# Reading a nanobody interface on a bAvd-like protein

The target is a bAvd-like domain-containing protein from Chloroflexota, and the sequence used here may represent just one domain of it. The site is helical, with hydrophobic side chains interspersed among polar ones. The binder is a nanobody (VHH). Every structure and binding effect described here is a computational prediction, and none is a laboratory measurement.

Target sequence: MNESPVFTRTYDLLLWLIPQVQGFPRAYRFSLSERIQNIALDFQDQLIAAGKSRASQRQTHLRQADVRLEQLRLWMRFARDQKLISVPQYEHFARMVTETGNCLGGWIKDEMGSK

Starting nanobody: QVQLVESGGGLVQPGGSLRLSCAASGFTFSSAVMNWYRQVPGQGLEWVTSIVGDGRTRYADSVKGRFTVSRDNPKSTVSLQMNSLKPEDTGVYYCMALEITRGIKSHWGQGTQVTVSS

Folding the sequences together gives this model.
Amino acid sequence: MNESPVFTRTYDLLLWLIPQVQGFPRAYRFSLSERIQNIALDFQDQLIAAGKSRASQRQTHLRQADVRLEQLRLWMRFARDQKLISVPQYEHFARMVTETGNCLGGWIKDEMGSK
Amino acid sequence: QVQLVESGGGLVQPGGSLRLSCAASGFTFSSAVMNWYRQVPGQGLEWVTSIVGDGRTRYADSVKGRFTVSRDNPKSTVSLQMNSLKPEDTGVYYCMALEITRGIKSHWGQGTQVTVSS
């Protein structure tokens, strides 16, 4: 696993997040729960691909990761509003995503400024 | 065949303690995230705690400071020490093993009843 903070924070996010959504009622298993889990895994996959890519391909993977992170925010907020997760659980999620997003934003900025 | 068997549930007075155990077989225990959930009467399933293969733990706010999760990888067991029990801790406690390899696989136990009542 890479030493970069974004990879470490993403893995920790997954280890916390997936157990939470696995506890959703059965009615949500093949809809909201599955969607959140797939977005979270895709986010990690895009970061790994960015780490293994250069130039325009890396930038593409980083943009795709940024999209997945925003989708994750949206669907987890929806889960909170549906009472599938508690307000304190959402607040913990939000802190983890903010920290991860700061790392991703820094990486994106570095790639845009590379000359 | 994957199997998770919970034990250690029972009746206890408020303020008391119980230790739950979950015996696992049929998968690579040391790499799985082990979880405890509870089904409280009149409420949905609630996540209680997680323990990663490397020993890192996470707890729901409602149980922090009262519950301690641990694992014994050689014996393929996970335990939940529950102290300072309250009536609201009453429920069926489930062990769940989460494998994140080529996908997400979750394995659930049958549950053990915990009743906190005077």

Numbering runs sequentially along each chain, without an antibody numbering scheme. The site includes target D12, L15, W16, I18, P19, Q20, Q22, G23, Q37 and L41, which the nanobody meets with its three CDR loops and its framework. All substitutions are in the nanobody, and each mutant is compared with the parent, the best design so far.

## Mutant 1

What does N35→D + I100→L + S106→D, spanning CDR1 and CDR3, do to binding?

Prediction: The mutant binds much more weakly. In the parent, N35 touches target P19, I100 touches target I18, and S106 hydrogen-bonds to target Q22. Afterwards, no reliable binding position emerges. Two new negative charges beside uncharged partners may be costly, but the three substitutions cannot be judged separately.

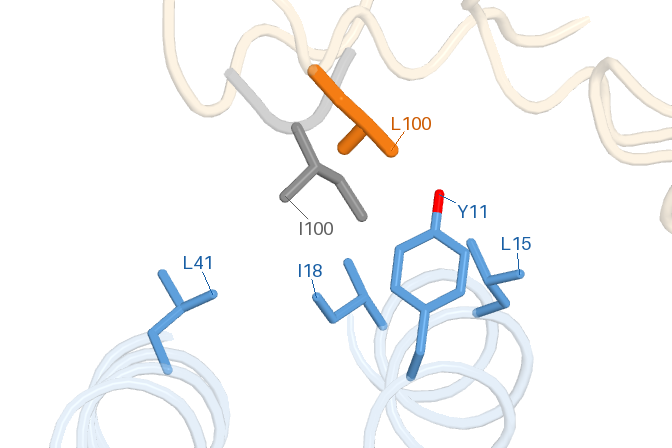
I100→L overlaid on the parent's pose near target Y11, L15, I18 and L41, with the old side chain gray, the new one orange and target residues blue. Only one of the repeated predictions is pictured each time, with dashes for its possible hydrogen bonds; the text counts only contacts that most of the models share.

## Mutant 2

How does A32→Y, in CDR1, affect the interaction?

Prediction: The modelled interaction gets stronger. Neither alanine nor tyrosine makes lasting contact with the target, so the contacts do not explain the gain. The aromatic ring might help shape the loop. This mutant becomes the parent.

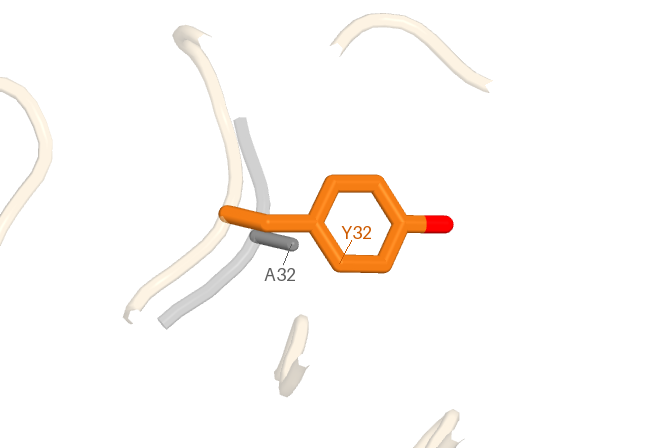
A32→Y, with no target residue near enough to be drawn.

## Mutant 3

What follows from S50→I in CDR2?

Prediction: Binding is sharply reduced. The parent's serine only grazes target P19, and with isoleucine the model cannot place the nanobody with confidence. A hydrophobic side chain branching close to the backbone may fit this spot poorly.

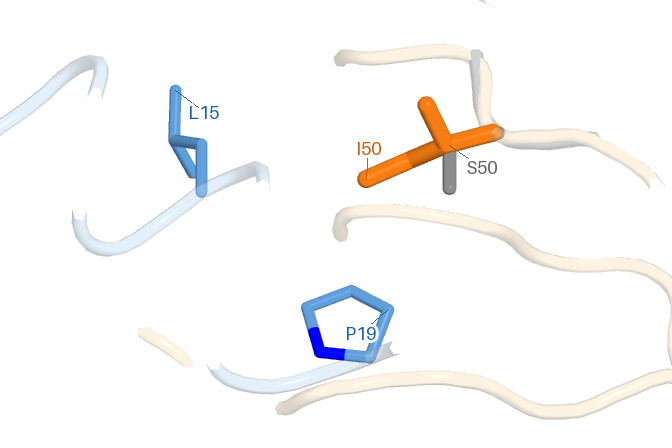
S50→I overlaid on the parent's pose, beside target L15 and P19.

## Mutant 4

How does the nanobody respond to R56→K + M96→L + L98→Y?

Prediction: Computed binding goes down steeply. In the parent, R56 in CDR2 forms a salt bridge with target D12. In CDR3, M96 lies against target Q22 and L98 against target I18 and P19. The mutant has no dependable docking arrangement. Lysine keeps the charge, while leucine adds a branch and tyrosine adds bulk, and any of them could be responsible.

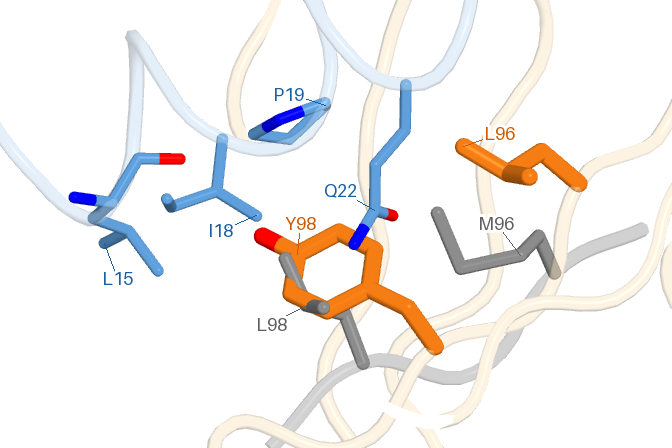
L98→Y and M96→L, with target L15, I18, P19 and Q22.

## Mutant 5

What happens with S50→A + R56→K + I104→P?

Prediction: The modelled interaction gets far weaker. The parent's I104, in CDR3, reaches target I18, Q37 and L41, but the mutant's placement is too uncertain to assign contacts. Proline shortens that reach and restricts the backbone, a plausible cause, although the two CDR2 substitutions may contribute.

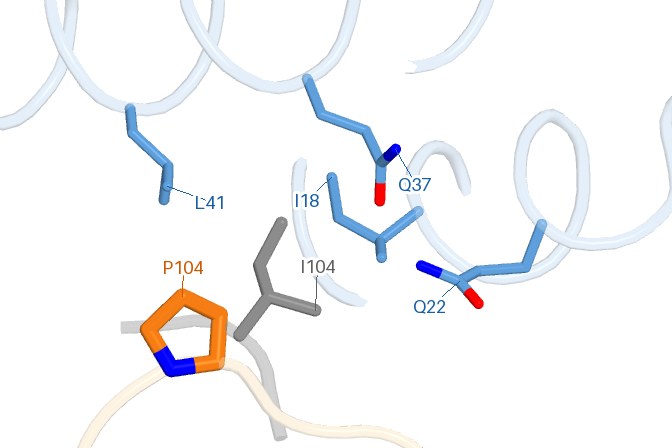
I104→P overlaid on the parent's pose, among target I18, Q22, Q37 and L41.

## Mutant 6

What is the effect of L98→P alone, in CDR3?

Prediction: The substitution is very harmful. Leucine covers the nonpolar surface of target I18 and P19, whereas the proline mutant yields no trustworthy complex. Proline is also nonpolar, but it probably cannot fill the same space and may distort the loop.

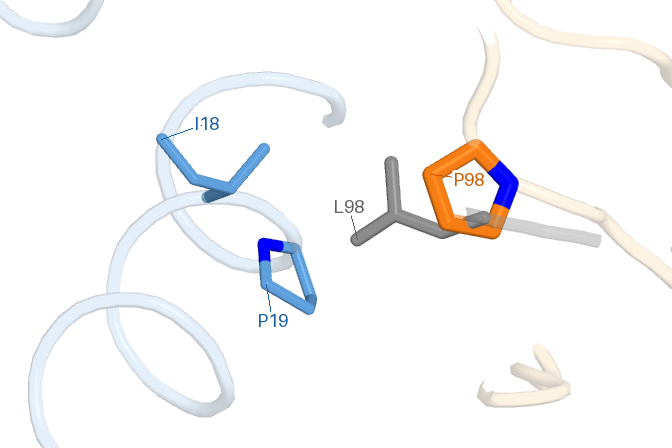
L98→P overlaid on the parent's pose, next to target I18 and P19.

## Mutant 7

Staying in CDR3, what does I104→H do?

Prediction: The nanobody binds far more weakly. Isoleucine's contacts with target I18, Q37 and L41 give way to an uncertain pose. Histidine is flat and polar, so this single substitution suggests that the patch prefers an aliphatic partner.

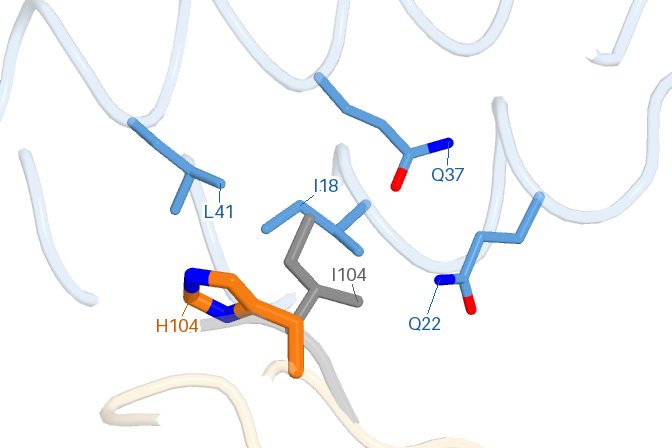
I104→H, with target I18, Q22, Q37 and L41.

## Mutant 8

How does S50→N fare in CDR2?

Prediction: Binding is essentially unchanged. Where serine skims target P19, asparagine hydrogen-bonds to the backbone of target L15. Nanobody V33 also gains contact with L15, but nanobody S106 loses its hydrogen bond to target Q22, so gains and losses may cancel. Since asparagine is tolerated and the similarly sized isoleucine is not, polarity or shape seems to matter more than volume. The parent keeps serine.

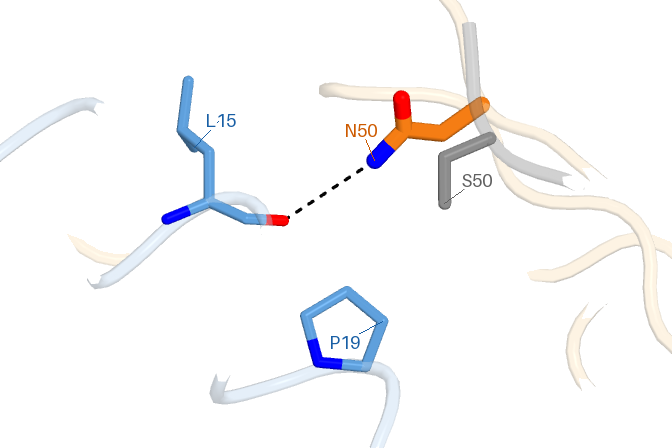
S50→N, beside target L15 and P19.

## Mutant 9

What comes of R58→L, also in CDR2?

Prediction: Computed binding goes up. Arginine rests against target W16, while leucine touches both W16 and target L15. Elsewhere, nanobody V33 meets L15 and nanobody L98 adds target Q22, though nanobody N35 leaves target P19. A compact hydrophobic side chain probably suits this greasy pair better than a long charged one. This mutant is the new parent.

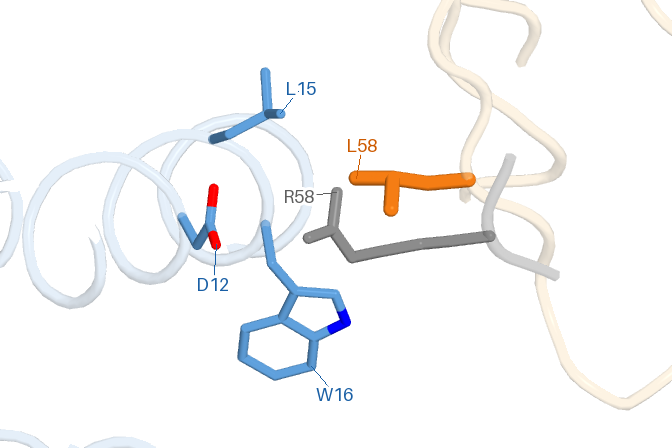
R58→L, with target D12, L15 and W16.

## Mutant 10

Where does S50→R + L58→P + G103→F take the interaction?

Prediction: Binding is greatly reduced. In the parent, L58 covers target L15 and W16, while S50 and G103 only brush target P19 and L41, respectively. No convincing pose remains for the mutant. Crowding by two large side chains or the loss of leucine could each explain this.

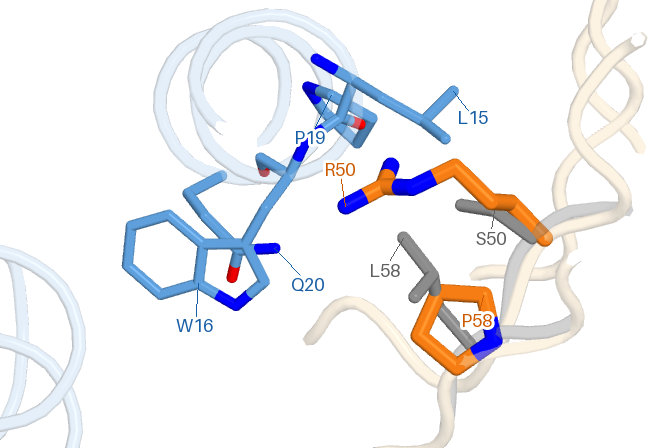
S50→R and L58→P overlaid on the parent's pose, near target L15, W16, P19 and Q20.

## Mutant 11

What does R56→D, a charge reversal in CDR2, do?

Prediction: The modelled interaction gets much weaker. Arginine pairs with the negatively charged target D12, and with aspartate the nanobody finds no well-defined position. The likely reason is that an attraction has become a repulsion.

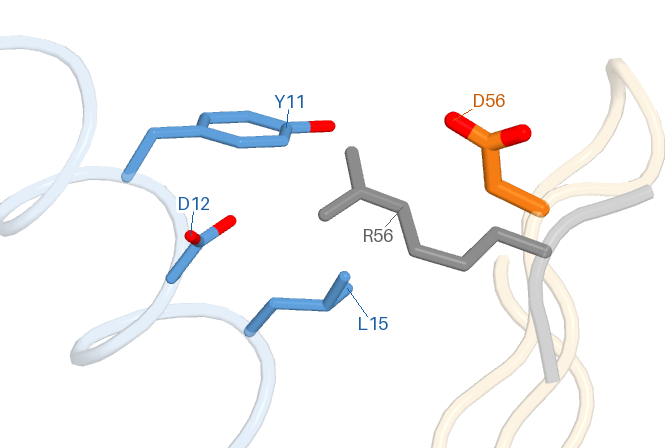
R56→D, with target Y11, D12 and L15.

## Mutant 12

How does M96→Y, at the base of CDR3, change things?

Prediction: Computed binding drops a long way. Methionine lies against target Q22, but the tyrosine mutant cannot be docked reliably. A slender, flexible chain may fit where a rigid ring does not. That reading is also consistent with mutant 4, which carries a branched leucine here.

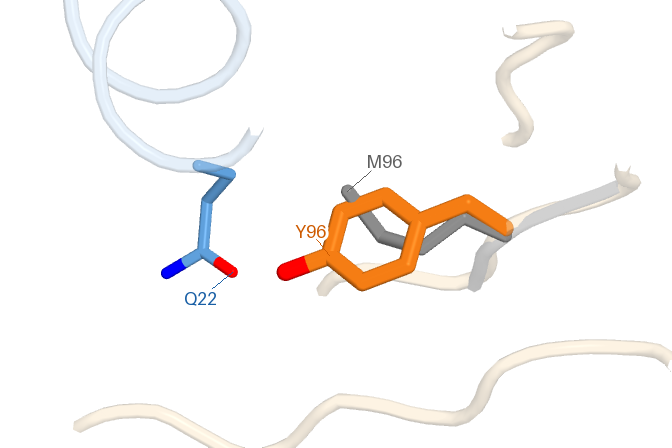
M96→Y overlaid on the parent's pose, next to target Q22.

## Mutant 13

What is the result of V52→T + E99→Y + T101→G, across CDR2 and CDR3?

Prediction: The mutant binds more tightly. Threonine, shaped much like valine, keeps the contact with target L15. Position 99 has no persistent target contact before or after, and G101 comes just within reach of target L41, which T101 does not. Such small differences do not explain the gain, and no single substitution can take the credit. All three pass into the new parent.

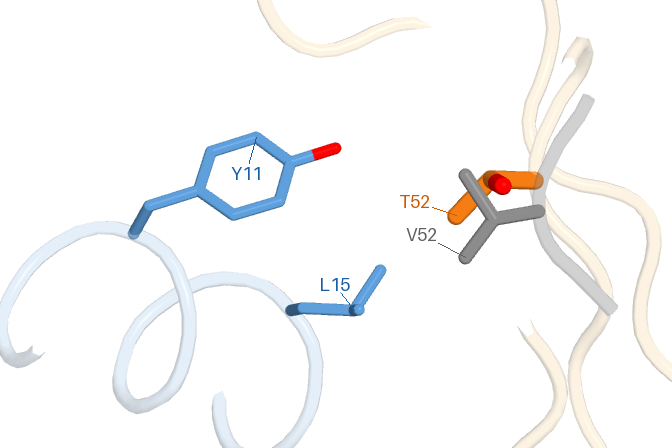
V52→T, beside target Y11 and L15.

## Mutant 14

What happens when CDR3 carries L98→S?

Prediction: The substitution is highly harmful. Leucine touches target I18, P19 and Q22, whereas serine only hydrogen-bonds to Q22, and the nanobody shifts. The backbones of its Y99 and G101 form hydrogen bonds to target Q22 and Q37, respectively, and its R102 meets target L41. However, nanobody I104 loses target I18, Q37 and L41. The new interactions apparently cannot replace the lost hydrophobic packing.

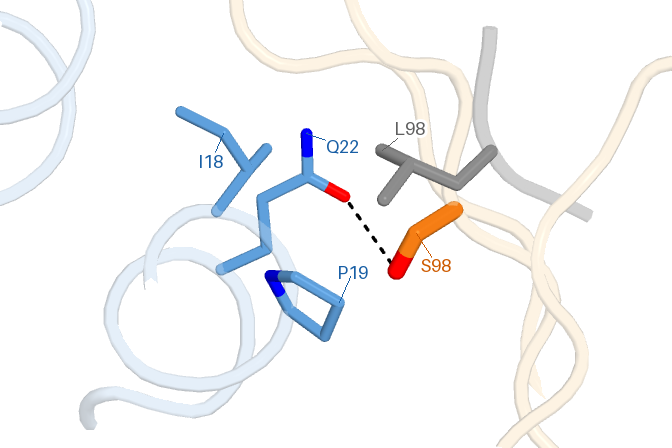
L98→S, with target I18, P19 and Q22.

## Mutant 15

How does T52→R + L98→N + G103→Y compare with the parent?

Prediction: It binds much more weakly. R52 still touches target L15, and Y103, like glycine, only skims target L41. N98 trades leucine's packing for a hydrogen bond to target Q22. Nanobody L45 gains a backbone-to-backbone hydrogen bond with target G23, but nanobody V33 and L58 both lose L15. Reduced hydrophobic coverage is a likely cause, though the blame cannot be divided.

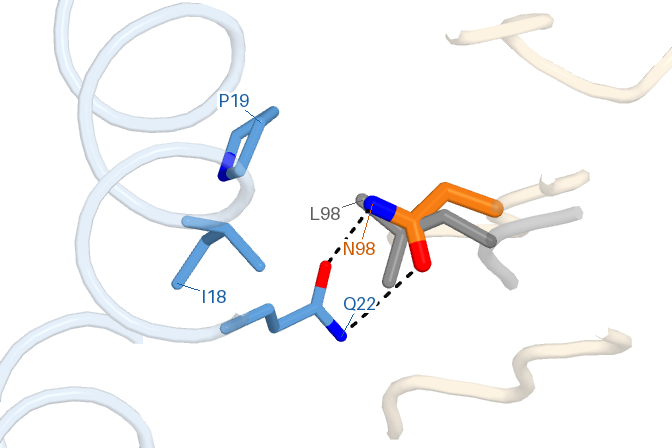
L98→N, with target I18, P19 and Q22.

## Mutant 16

What does R56→W do in CDR2?

Prediction: Computed binding goes down. The salt bridge with target D12 disappears, and tryptophan makes only glancing contact with target L15. The loss is milder than with aspartate, as expected if a neutral residue removes the attraction without adding repulsion.

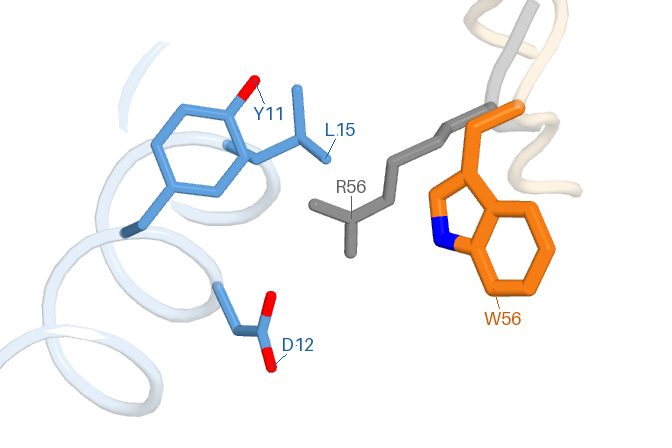
R56→W, with target Y11, D12 and L15.

## Mutant 17

How does the interface respond to L98→Q in CDR3?

Prediction: Binding is heavily reduced. Glutamine keeps leucine's contact with target I18 but loses target P19 and Q22, while nanobody W47 picks up P19. Taken with the other substitutions here, this suggests that the spot needs both leucine's shape and its nonpolar character.

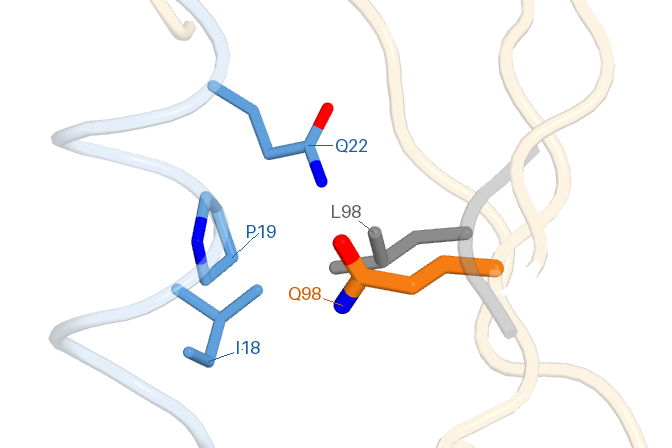
L98→Q, with target I18, P19 and Q22.

## Mutant 18

What follows from L58→R + Y99→E + G103→T?

Prediction: The modelled interaction gets weaker. R58 keeps target W16 but loses target L15. Position 99 still has no regular partner, and position 103 still only brushes target L41. Nanobody V33 loses L15 and L98 loses target Q22, while nanobody N35 and I100 gain target P19 and L14, respectively. This largely reverses the changes in mutant 9, pointing to position 58, although the other substitutions may contribute.

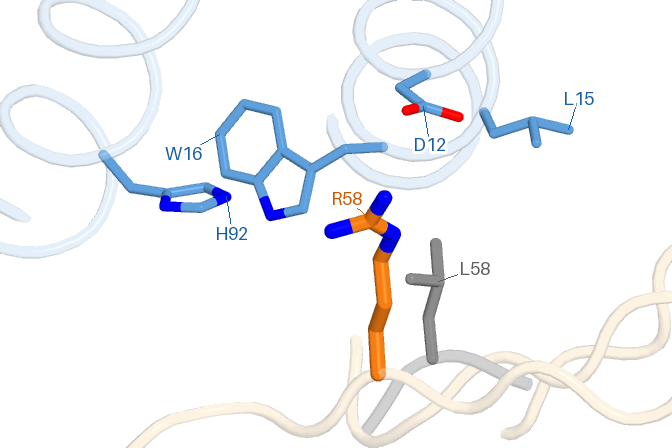
L58→R, with target D12, L15, W16 and H92.

## What this target wants from a binder

The best design overall is mutant 13, which carries A32→Y + V52→T + R58→L + E99→Y + T101→G. It has a confidently modelled interface and is predicted to bind much more tightly than the starting nanobody.

Final nanobody: QVQLVESGGGLVQPGGSLRLSCAASGFTFSSYVMNWYRQVPGQGLEWVTSITGDGRTLYADSVKGRFTVSRDNPKSTVSLQMNSLKPEDTGVYYCMALYIGRGIKSHWGQGTQVTVSS

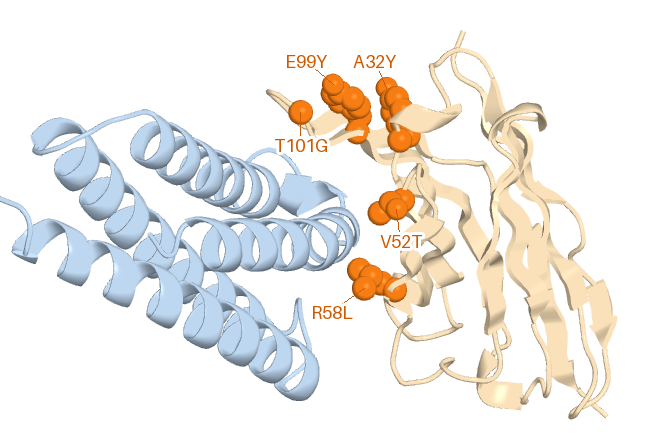
The final complex, with the target pale blue, the nanobody pale orange and side chains that differ from the start as orange spheres.

The predictions favor aliphatic side chains over the target's hydrophobic patches: nanobody L98 on target I18 and P19, nanobody I104 on target I18 and L41, and nanobody L58 on target L15 and W16. They also favor arginine at 56 opposite target D12, flexible methionine at 96 against target Q22, and serine or asparagine at 50. Lysine at 56 appears only in combinations, so its own effect is unknown.

Other modelled contacts complete the interface but are not tested singly. Nanobody V33 and T52 meet target L15, I100 meets target I18, and S106 hydrogen-bonds to target Q22. In the framework, Y37 hydrogen-bonds to the backbone of target P19 and touches target G23, while W47 lies against target Q20. Nanobody Y32 is favored despite having no lasting target contact.

The predictions argue against proline or polar residues at 98, histidine at 104, tyrosine at 96, isoleucine at 50, and losing the positive charge at 56, especially by reversing it. Above all, they favor keeping the hydrophobic packing intact over trading it for extra hydrogen bonds.